The target is a TetR/AcrR family transcriptional regulator from Rhodobacterales.

Target sequence: MQDDTPTRDRLVTTAATLFRRQGYHATGLAEILAEAGVPKGSLYHHFPDGKAGLAMAAADWTAAFLIRIIDDAFQPAPGYREGMAHYCNKLAKLFQLTDAANTCPISALLFDGPESDAFRGHADHVFQRLIDAVAGHAQRLGLPPDEAVAQAETLLIAVEGAWTLARARRDAAVLRSLPARLLPG

Starting minibinder sequence: SIVEMLESLEKAIEDLEEIEDDEEFFHWLNLGMQDIKYDYKKFVKKYGSNEEVDEKLEKALDIAYGKDPDKKEEAVDTLEEVYDIIKEIAENN

This is the structural model for those sequences.
Amino acid sequence: MQDDTPTRDRLVTTAATLFRRQGYHATGLAEILAEAGVPKGSLYHHFPDGKAGLAMAAADWTAAFLIRIIDDAFQPAPGYREGMAHYCNKLAKLFQLTDAANTCPISALLFDGPESDAFRGHADHVFQRLIDAVAGHAQRLGLPPDEAVAQAETLLIAVEGAWTLARARRDAAVLRSLPARLLPG
Amino acid sequence: SIVEMLESLEKAIEDLEEIEDDEEFFHWLNLGMQDIKYDYKKFVKKYGSNEEVDEKLEKALDIAYGKDPDKKEEAVDTLEEVYDIIKEIAENN
């Protein structure tokens, strides 16, 4: 049996998209296999835990993508507020690109995904990775460590709420408005 | 609808043209391609499949997974070709 990293990537990105657009429970493994163009044996080779394992991998893939967006937003920024503005603008663009789902994929899987302590723990770890990425940039840009963590957590909370409100309003400007709300002046 | 697919394609092409970092480019390309394929299934239900579009979408997806920086322009050109084909179908129906 062939161990093929591109096959694994096809399974994960296909699953992430279908879970985001249709929901975890509404998406079957047969549909994922057909869409990815992958035989059933390859699925269980890469993911012995089946759909639950794919959900964890989809969360990881999403986290890696979001961390790159965080890094790209903050690395060139002269300060934390400017980095936050860049990040919120990139998220607003992502929100518009993924119009059919318009939901943070990690949050979507938490609410309509595997009902297990293992998945909840994994999702917590994924959120912590996002917080750590923002906090790392905040510290680099001059915030004290405790303040950097607090600001990063505040931004995560605000982004999740803003995404929800943006979806209800069909208005990406909710995301773009966050820097002024969180750091007035 | 076909208008929504054309808008999704146009946005994807514009976003990709703004991305200089190779790794970011291929992540955005993969995300965009998965959404385009999803929307194309709806297009197929209404208008039937188009063999040339099928081949070009698979080509763009192969580029997304292959992550060869020398193929970034080819991916964008391929998506532009898909846009033109879908637009022509819309104008003739």

All the structures and effects on binding described here come from computation, and none has been measured.

The first trial puts glutamate in place of the binder's Leu31 and histidine in place of its Lys41. The leucine sits against the target's Phe65, Leu94, Leu97 and Thr98, and the lysine pairs with target Glu35. With both substitutions included, the binder is predicted to underperform the parent sequence, and they are dropped. The model cannot place this variant reliably. A charge in that greasy patch is a plausible cost, but the two effects cannot be separated.

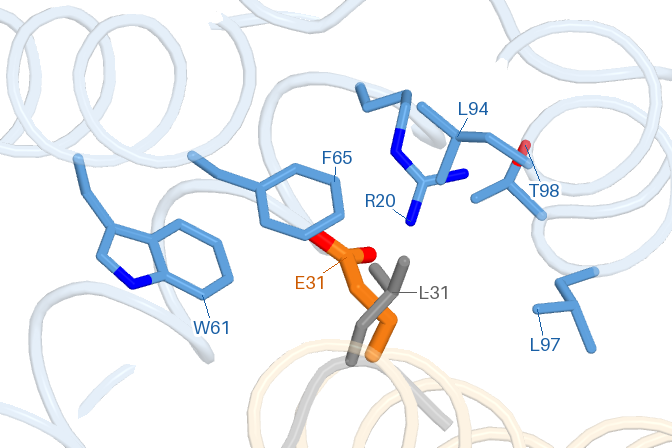
Glutamate (orange) in place of Leu31 (gray), with target Phe65, Leu94, Leu97 and Thr98 in blue. Only one of the repeated predictions is pictured each time, with dashes for its possible hydrogen bonds; the discussion ignores those that don't recur across predictions.

Next comes methionine in place of His27, which rests on target Phe65 from the binder's second helix. The prediction is a large improvement, and Met27 is carried forward. It touches target Phe65 and Arg68, while binder Asp62 gains a salt bridge to target Arg10. A flexible, nonpolar chain probably fits the aromatic surface better than a polar ring does.

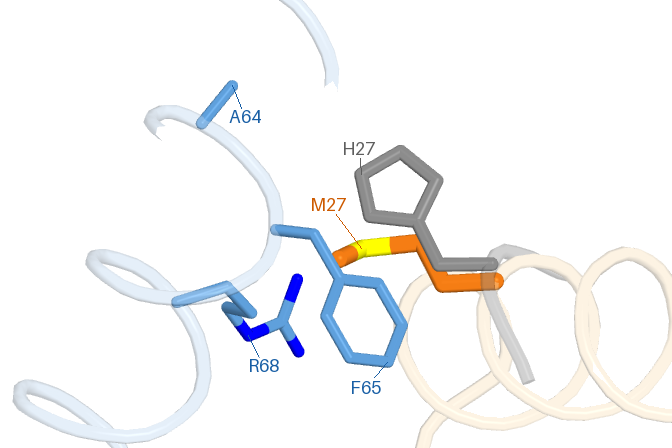
Methionine in place of His27, with target Ala64, Phe65 and Arg68.

Leucine in place of Gly32, which grazes target Leu97, is paired with histidine in place of Lys41, here salt-bridged to target Glu31 and Glu35. This form is modelled to grip about as tightly as the parent sequence, which stands. Leu32 settles on target Leu97 as binder Leu31 leaves it, and His41 makes neither salt bridge. A packing gain may be cancelling an electrostatic loss.

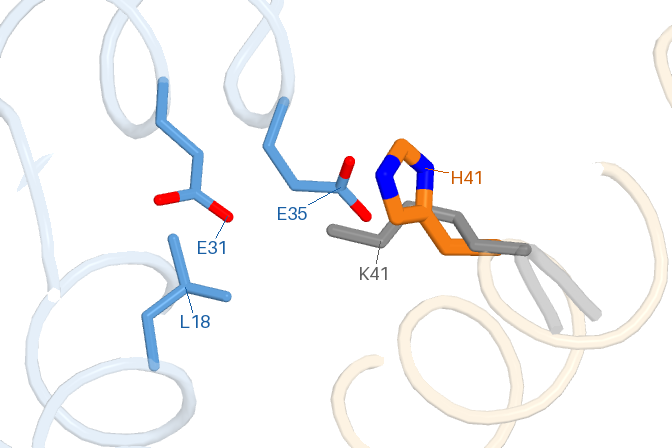
Histidine in place of Lys41, with target Leu18, Glu31 and Glu35.

Glycine in place of Gln34 removes a side chain that lies against target Thr17. It seems neutral for predicted binding and is not kept. The glycine only brushes the threonine and binder Tyr65 loses target Asp9, but binder Leu31 picks up target Trp61, which may compensate.

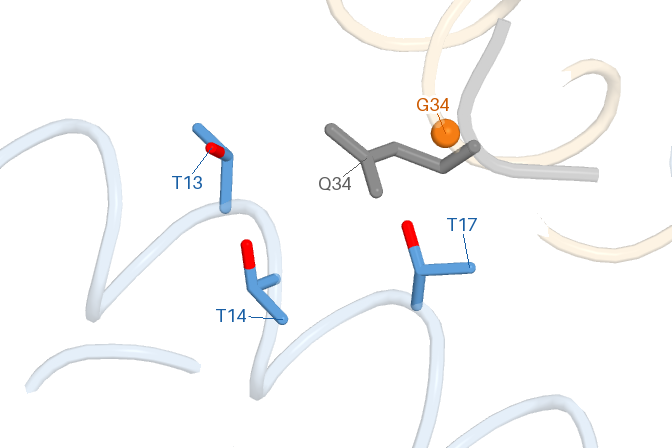
Glycine in place of Gln34, with target Thr13, Thr14 and Thr17.

Phenylalanine in place of Leu31 enlarges the residue facing target Phe65, Leu94, Leu97 and Thr98. With it, the binder is expected to track the parent sequence closely, so leucine stays. The ring keeps those neighbours and also reaches target Arg20 and Trp61. Apparently leucine already supplies what this hydrophobic patch rewards.

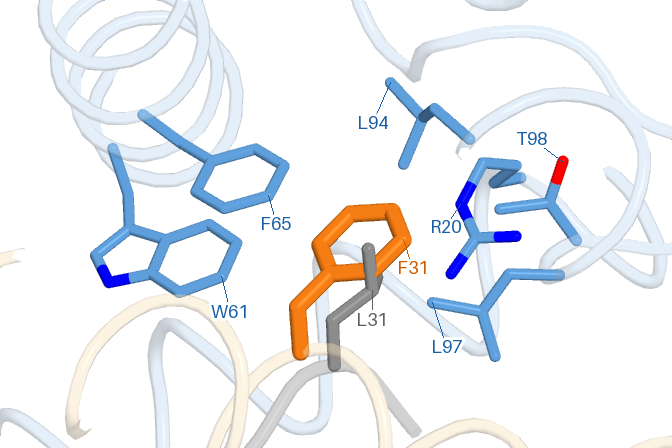
Phenylalanine in place of Leu31, with target Arg20, Trp61, Phe65, Leu94, Leu97 and Thr98.

Leucine in place of Gly32, beside target Leu97, is now tried alone. The computed verdict is an improvement, and Leu32 joins the parent sequence. It covers target Leu97, although binder Leu31 lets go of target Leu97 and Thr98, and binder Glu18 loses its bridge to target Lys93. Leucine probably buries more nonpolar surface and steadies the helix. The comparison also suggests that His41 offset this gain in the earlier pairing.

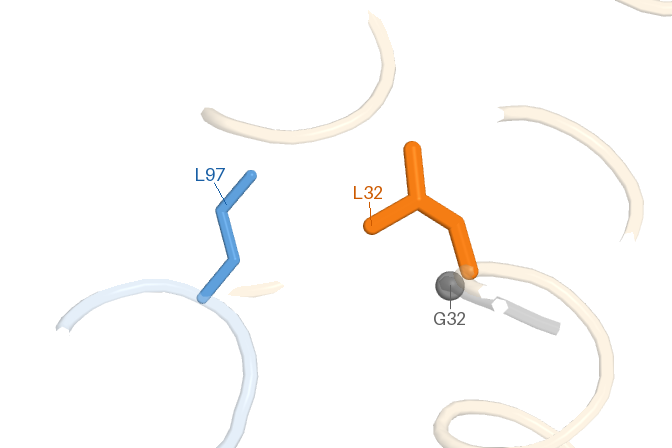
Leucine in place of Gly32, with target Leu97.

Glutamate in place of Tyr38 changes a residue that lies on target Leu18 and Arg21 and hydrogen-bonds to target Gln22. This form is predicted to grip far less tightly, and tyrosine stays. Glu38 still touches the arginine but loses the other partners and brings its charge close to target Glu35. Binder Lys41 also loses its bridge to target Glu31. Lost ring packing and added repulsion probably both contribute.

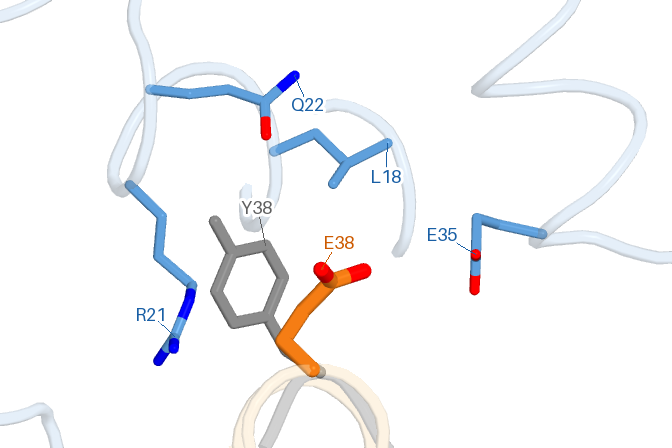
Glutamate in place of Tyr38, with target Leu18, Arg21, Gln22 and Glu35.

Alanine in place of Trp28 trims a side chain that spans target Phe65, Ile69, Leu94 and Leu97. It appears to help modelled binding and is carried forward. Ala28 touches only target Phe65. Among other shifts, binder Glu18 regains target Lys93, binder Asp21 moves against target Asp72, and binder Met27 leaves target Arg68. The contacts do not readily explain the gain; perhaps the bulky indole keeps the helix from seating well.

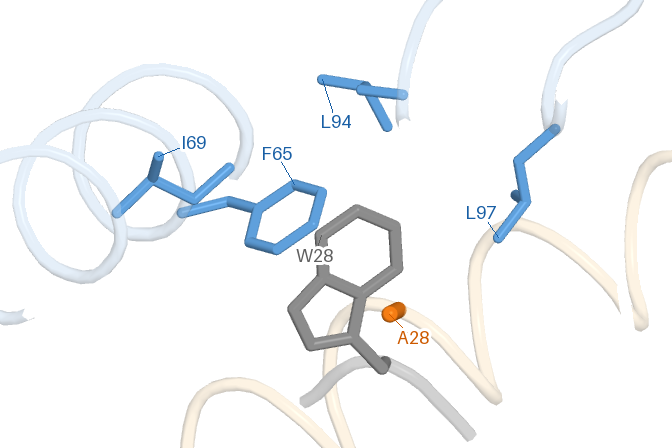
Alanine in place of Trp28, with target Phe65, Ile69, Leu94 and Leu97.

Glutamine in place of Asn30 comes with methionine in place of Ile86. The asparagine hydrogen-bonds to target Thr13 and touches target Trp61, while the isoleucine, in the fourth helix, has no consistent target contact. With both included, the binder is expected to outbind the parent sequence, and both are kept. Gln30 only skims target Asp9, Thr13 and Trp61, and Met86 finds no stable partner. Binder Gln34 shifts its hydrogen bond from target Thr13 to Thr14, and binder Ala12 meets target Leu97. That resettling may matter, but neither substitution can be credited alone.

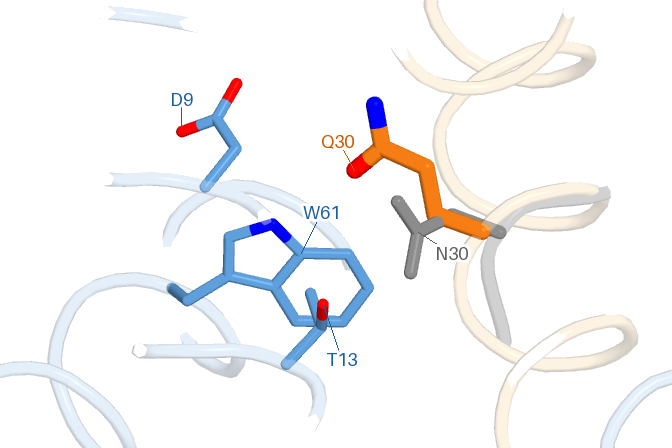
Glutamine in place of Asn30, with target Asp9, Thr13 and Trp61.

Glutamate in place of Asp15 lengthens a first-helix acid that leans on target Lys93. The computed result is a probable wash, so aspartate stays. Glu15 makes the same contact without forming a salt bridge, and binder Leu32 slips off target Leu97. The extra reach seems to buy nothing.

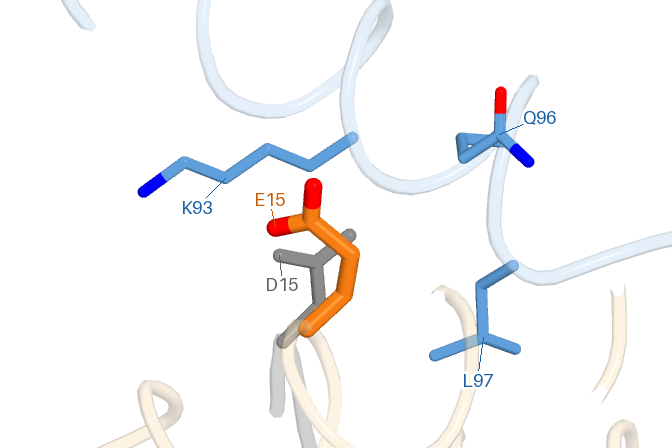
Glutamate in place of Asp15, with target Lys93, Gln96 and Leu97.

Asparagine in place of Glu4 alters the binder's salt-bridge partner for Arg170, in a target loop. This form is modelled to hold about as tightly as the parent sequence and is not adopted. Asn4 makes no lasting contact, which suggests the bridge is worth little, as is common for exposed ion pairs.

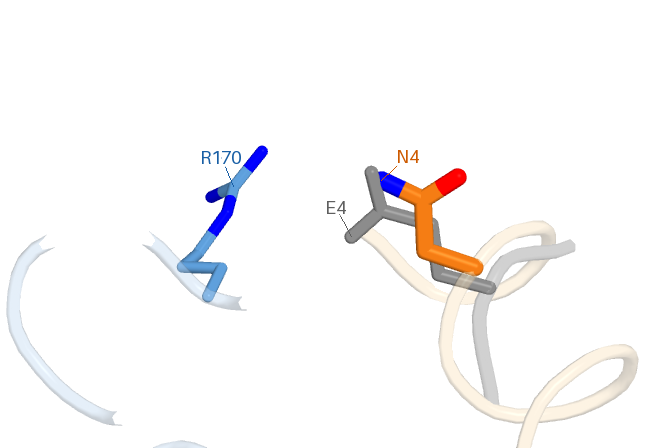
Asparagine in place of Glu4, with target Arg170.

Asparagine in place of Asp15 neutralizes the residue resting on target Lys93. Predicted binding seems unmoved, and the parent sequence stands. Asn15 stays against the lysine and hydrogen-bonds to its backbone. Taken with the glutamate variant, this suggests that neither charge nor exact length is critical here.

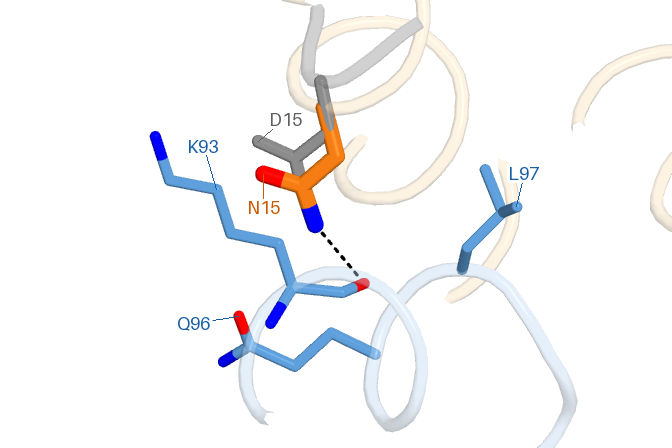
Asparagine in place of Asp15, with target Lys93, Gln96 and Leu97.

Aspartate in place of Glu24 shortens a second-helix acid that touches target Ile69 and bridges to target Lys90, close to target Asp72. With it, the binder is predicted to fall far below the parent sequence, so glutamate stays. Asp24 loses both favorable contacts yet remains near the target's acid, and binder Asp21 loses its bridge to target Arg68. One methylene shorter, the side chain apparently keeps the repulsion without the compensation.

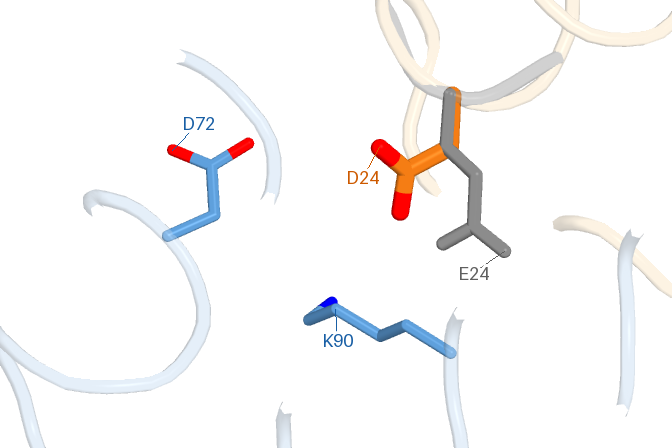
Aspartate in place of Glu24, with the old binder laid onto the new pose, beside target Asp72 and Lys90.

Aspartate in place of Glu23 makes the same change next door, where the glutamate lies along target Arg68 and forms a salt bridge with it. The model calls this about even, and it is not kept. Asp23 holds the contact but loses the bridge, which may be dispensable because binder Asp21 also pairs with that arginine.

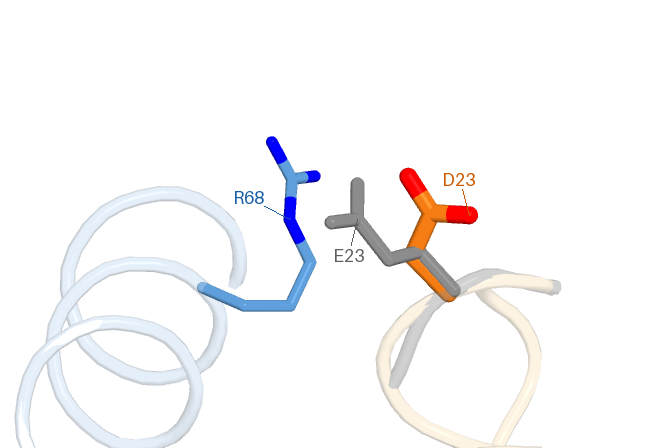
Aspartate in place of Glu23, with target Arg68.

Glutamine in place of Glu18 takes the charge off a first-helix residue salt-bridged to target Lys93. The glutamine form is expected to grip about as firmly, and the parent sequence is unchanged. Gln18 hydrogen-bonds to the same lysine, which seems an adequate substitute.

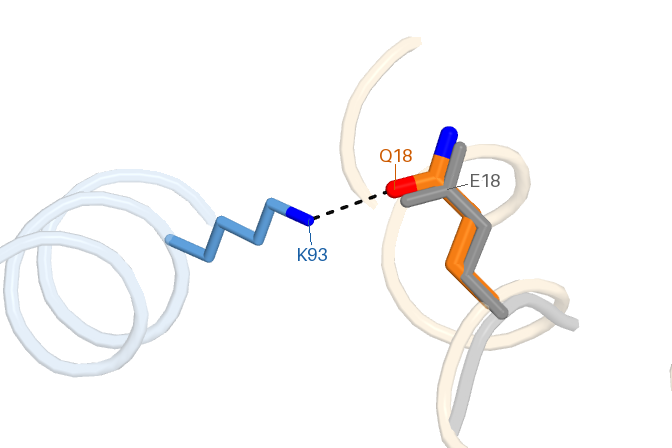
Glutamine in place of Glu18, with target Lys93.

Arginine in place of Glu24 reverses the charge that sits by target Ile69, attracted to target Lys90 and repelled by target Asp72. It appears to hurt computed binding and is dropped. Arg24 lies on target Phe65 and Ile69 and bridges to the aspartate, but now faces the lysine's like charge. Both replacements at this position lose the Lys90 bridge, so it probably matters, and arginine's packing and new pairing may explain its smaller penalty.

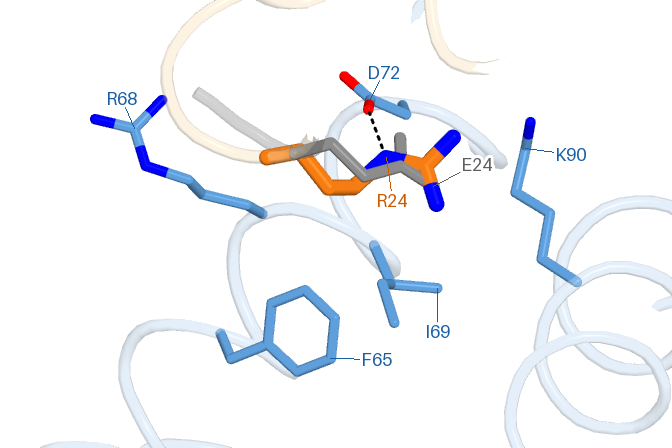
Arginine in place of Glu24, with target Phe65, Ile69, Asp72 and Lys90.

Glutamate in place of Asp15, against target Lys93, is combined with histidine in place of Met27, which now nestles among target Trp61, Ala64 and Phe65. With both included, the binder is predicted to trail the parent sequence, which stands. Glu15 still touches the lysine, while His27 keeps the two aromatics but loses the alanine. Since Glu15 alone is neutral, histidine is the likely cause, in line with the earlier preference for methionine.

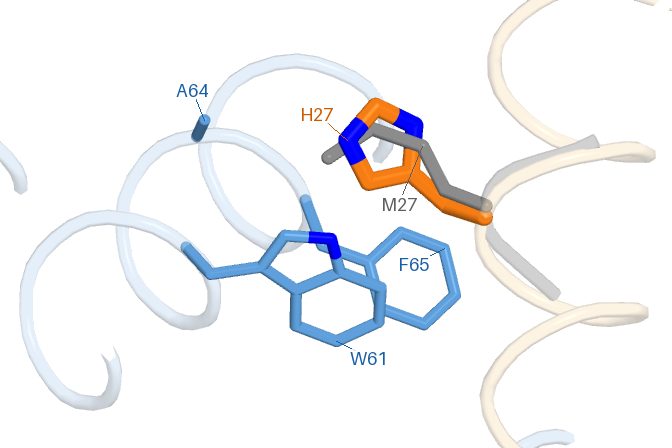
Histidine in place of Met27, with target Trp61, Ala64 and Phe65.

Glutamine in place of Asp21 changes a binder loop residue that bridges to target Arg68 while pressing against target Asp72. The predicted effect is negligible, and aspartate stays. Gln21 still touches the target's acid, with both attraction and repulsion gone, so the two may roughly cancel.

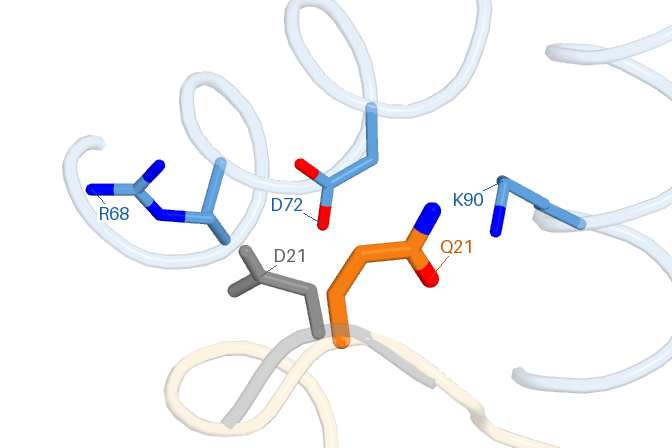
Glutamine in place of Asp21, with target Arg68, Asp72 and Lys90.

The best design of the series carries Met27, Ala28, Gln30, Leu32 and Met86. Its interface is modelled with confidence, and it is predicted to bind far better than the starting sequence.

Final sequence: SIVEMLESLEKAIEDLEEIEDDEEFFMALQLLMQDIKYDYKKFVKKYGSNEEVDEKLEKALDIAYGKDPDKKEEAVDTLEEVYDIMKEIAENN

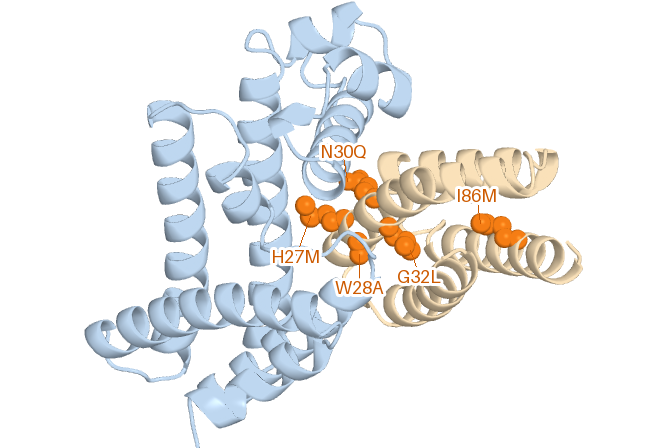
The final complex, with the target in pale blue, the binder in pale orange and the side chains that differ from the start as orange spheres.

The predictions favor a binder whose second helix lays well-fitted nonpolar side chains along the target's Trp61, Phe65, Leu97 and Thr98. That means methionine at binder position 27, alanine rather than tryptophan at 28, leucine or phenylalanine at 31, and leucine at 32. At one end of this patch, binder Glu24 supplies the length and charge to reach target Lys90. At the other, binder Tyr38 covers target Leu18, Arg21 and Gln22, and binder Lys41 appears useful opposite target Glu35. The binder's Gln30 and Met86 are supported only as a pair.

Binder positions 4, 15, 18, 21, 23 and 34 tolerate the substitutions tried, even where a salt bridge is lost. The predictions argue against shortening or reversing the acid at 24, putting histidine at 27 or placing an acid at 38, and, less directly, against glutamate at 31 and histidine at 41.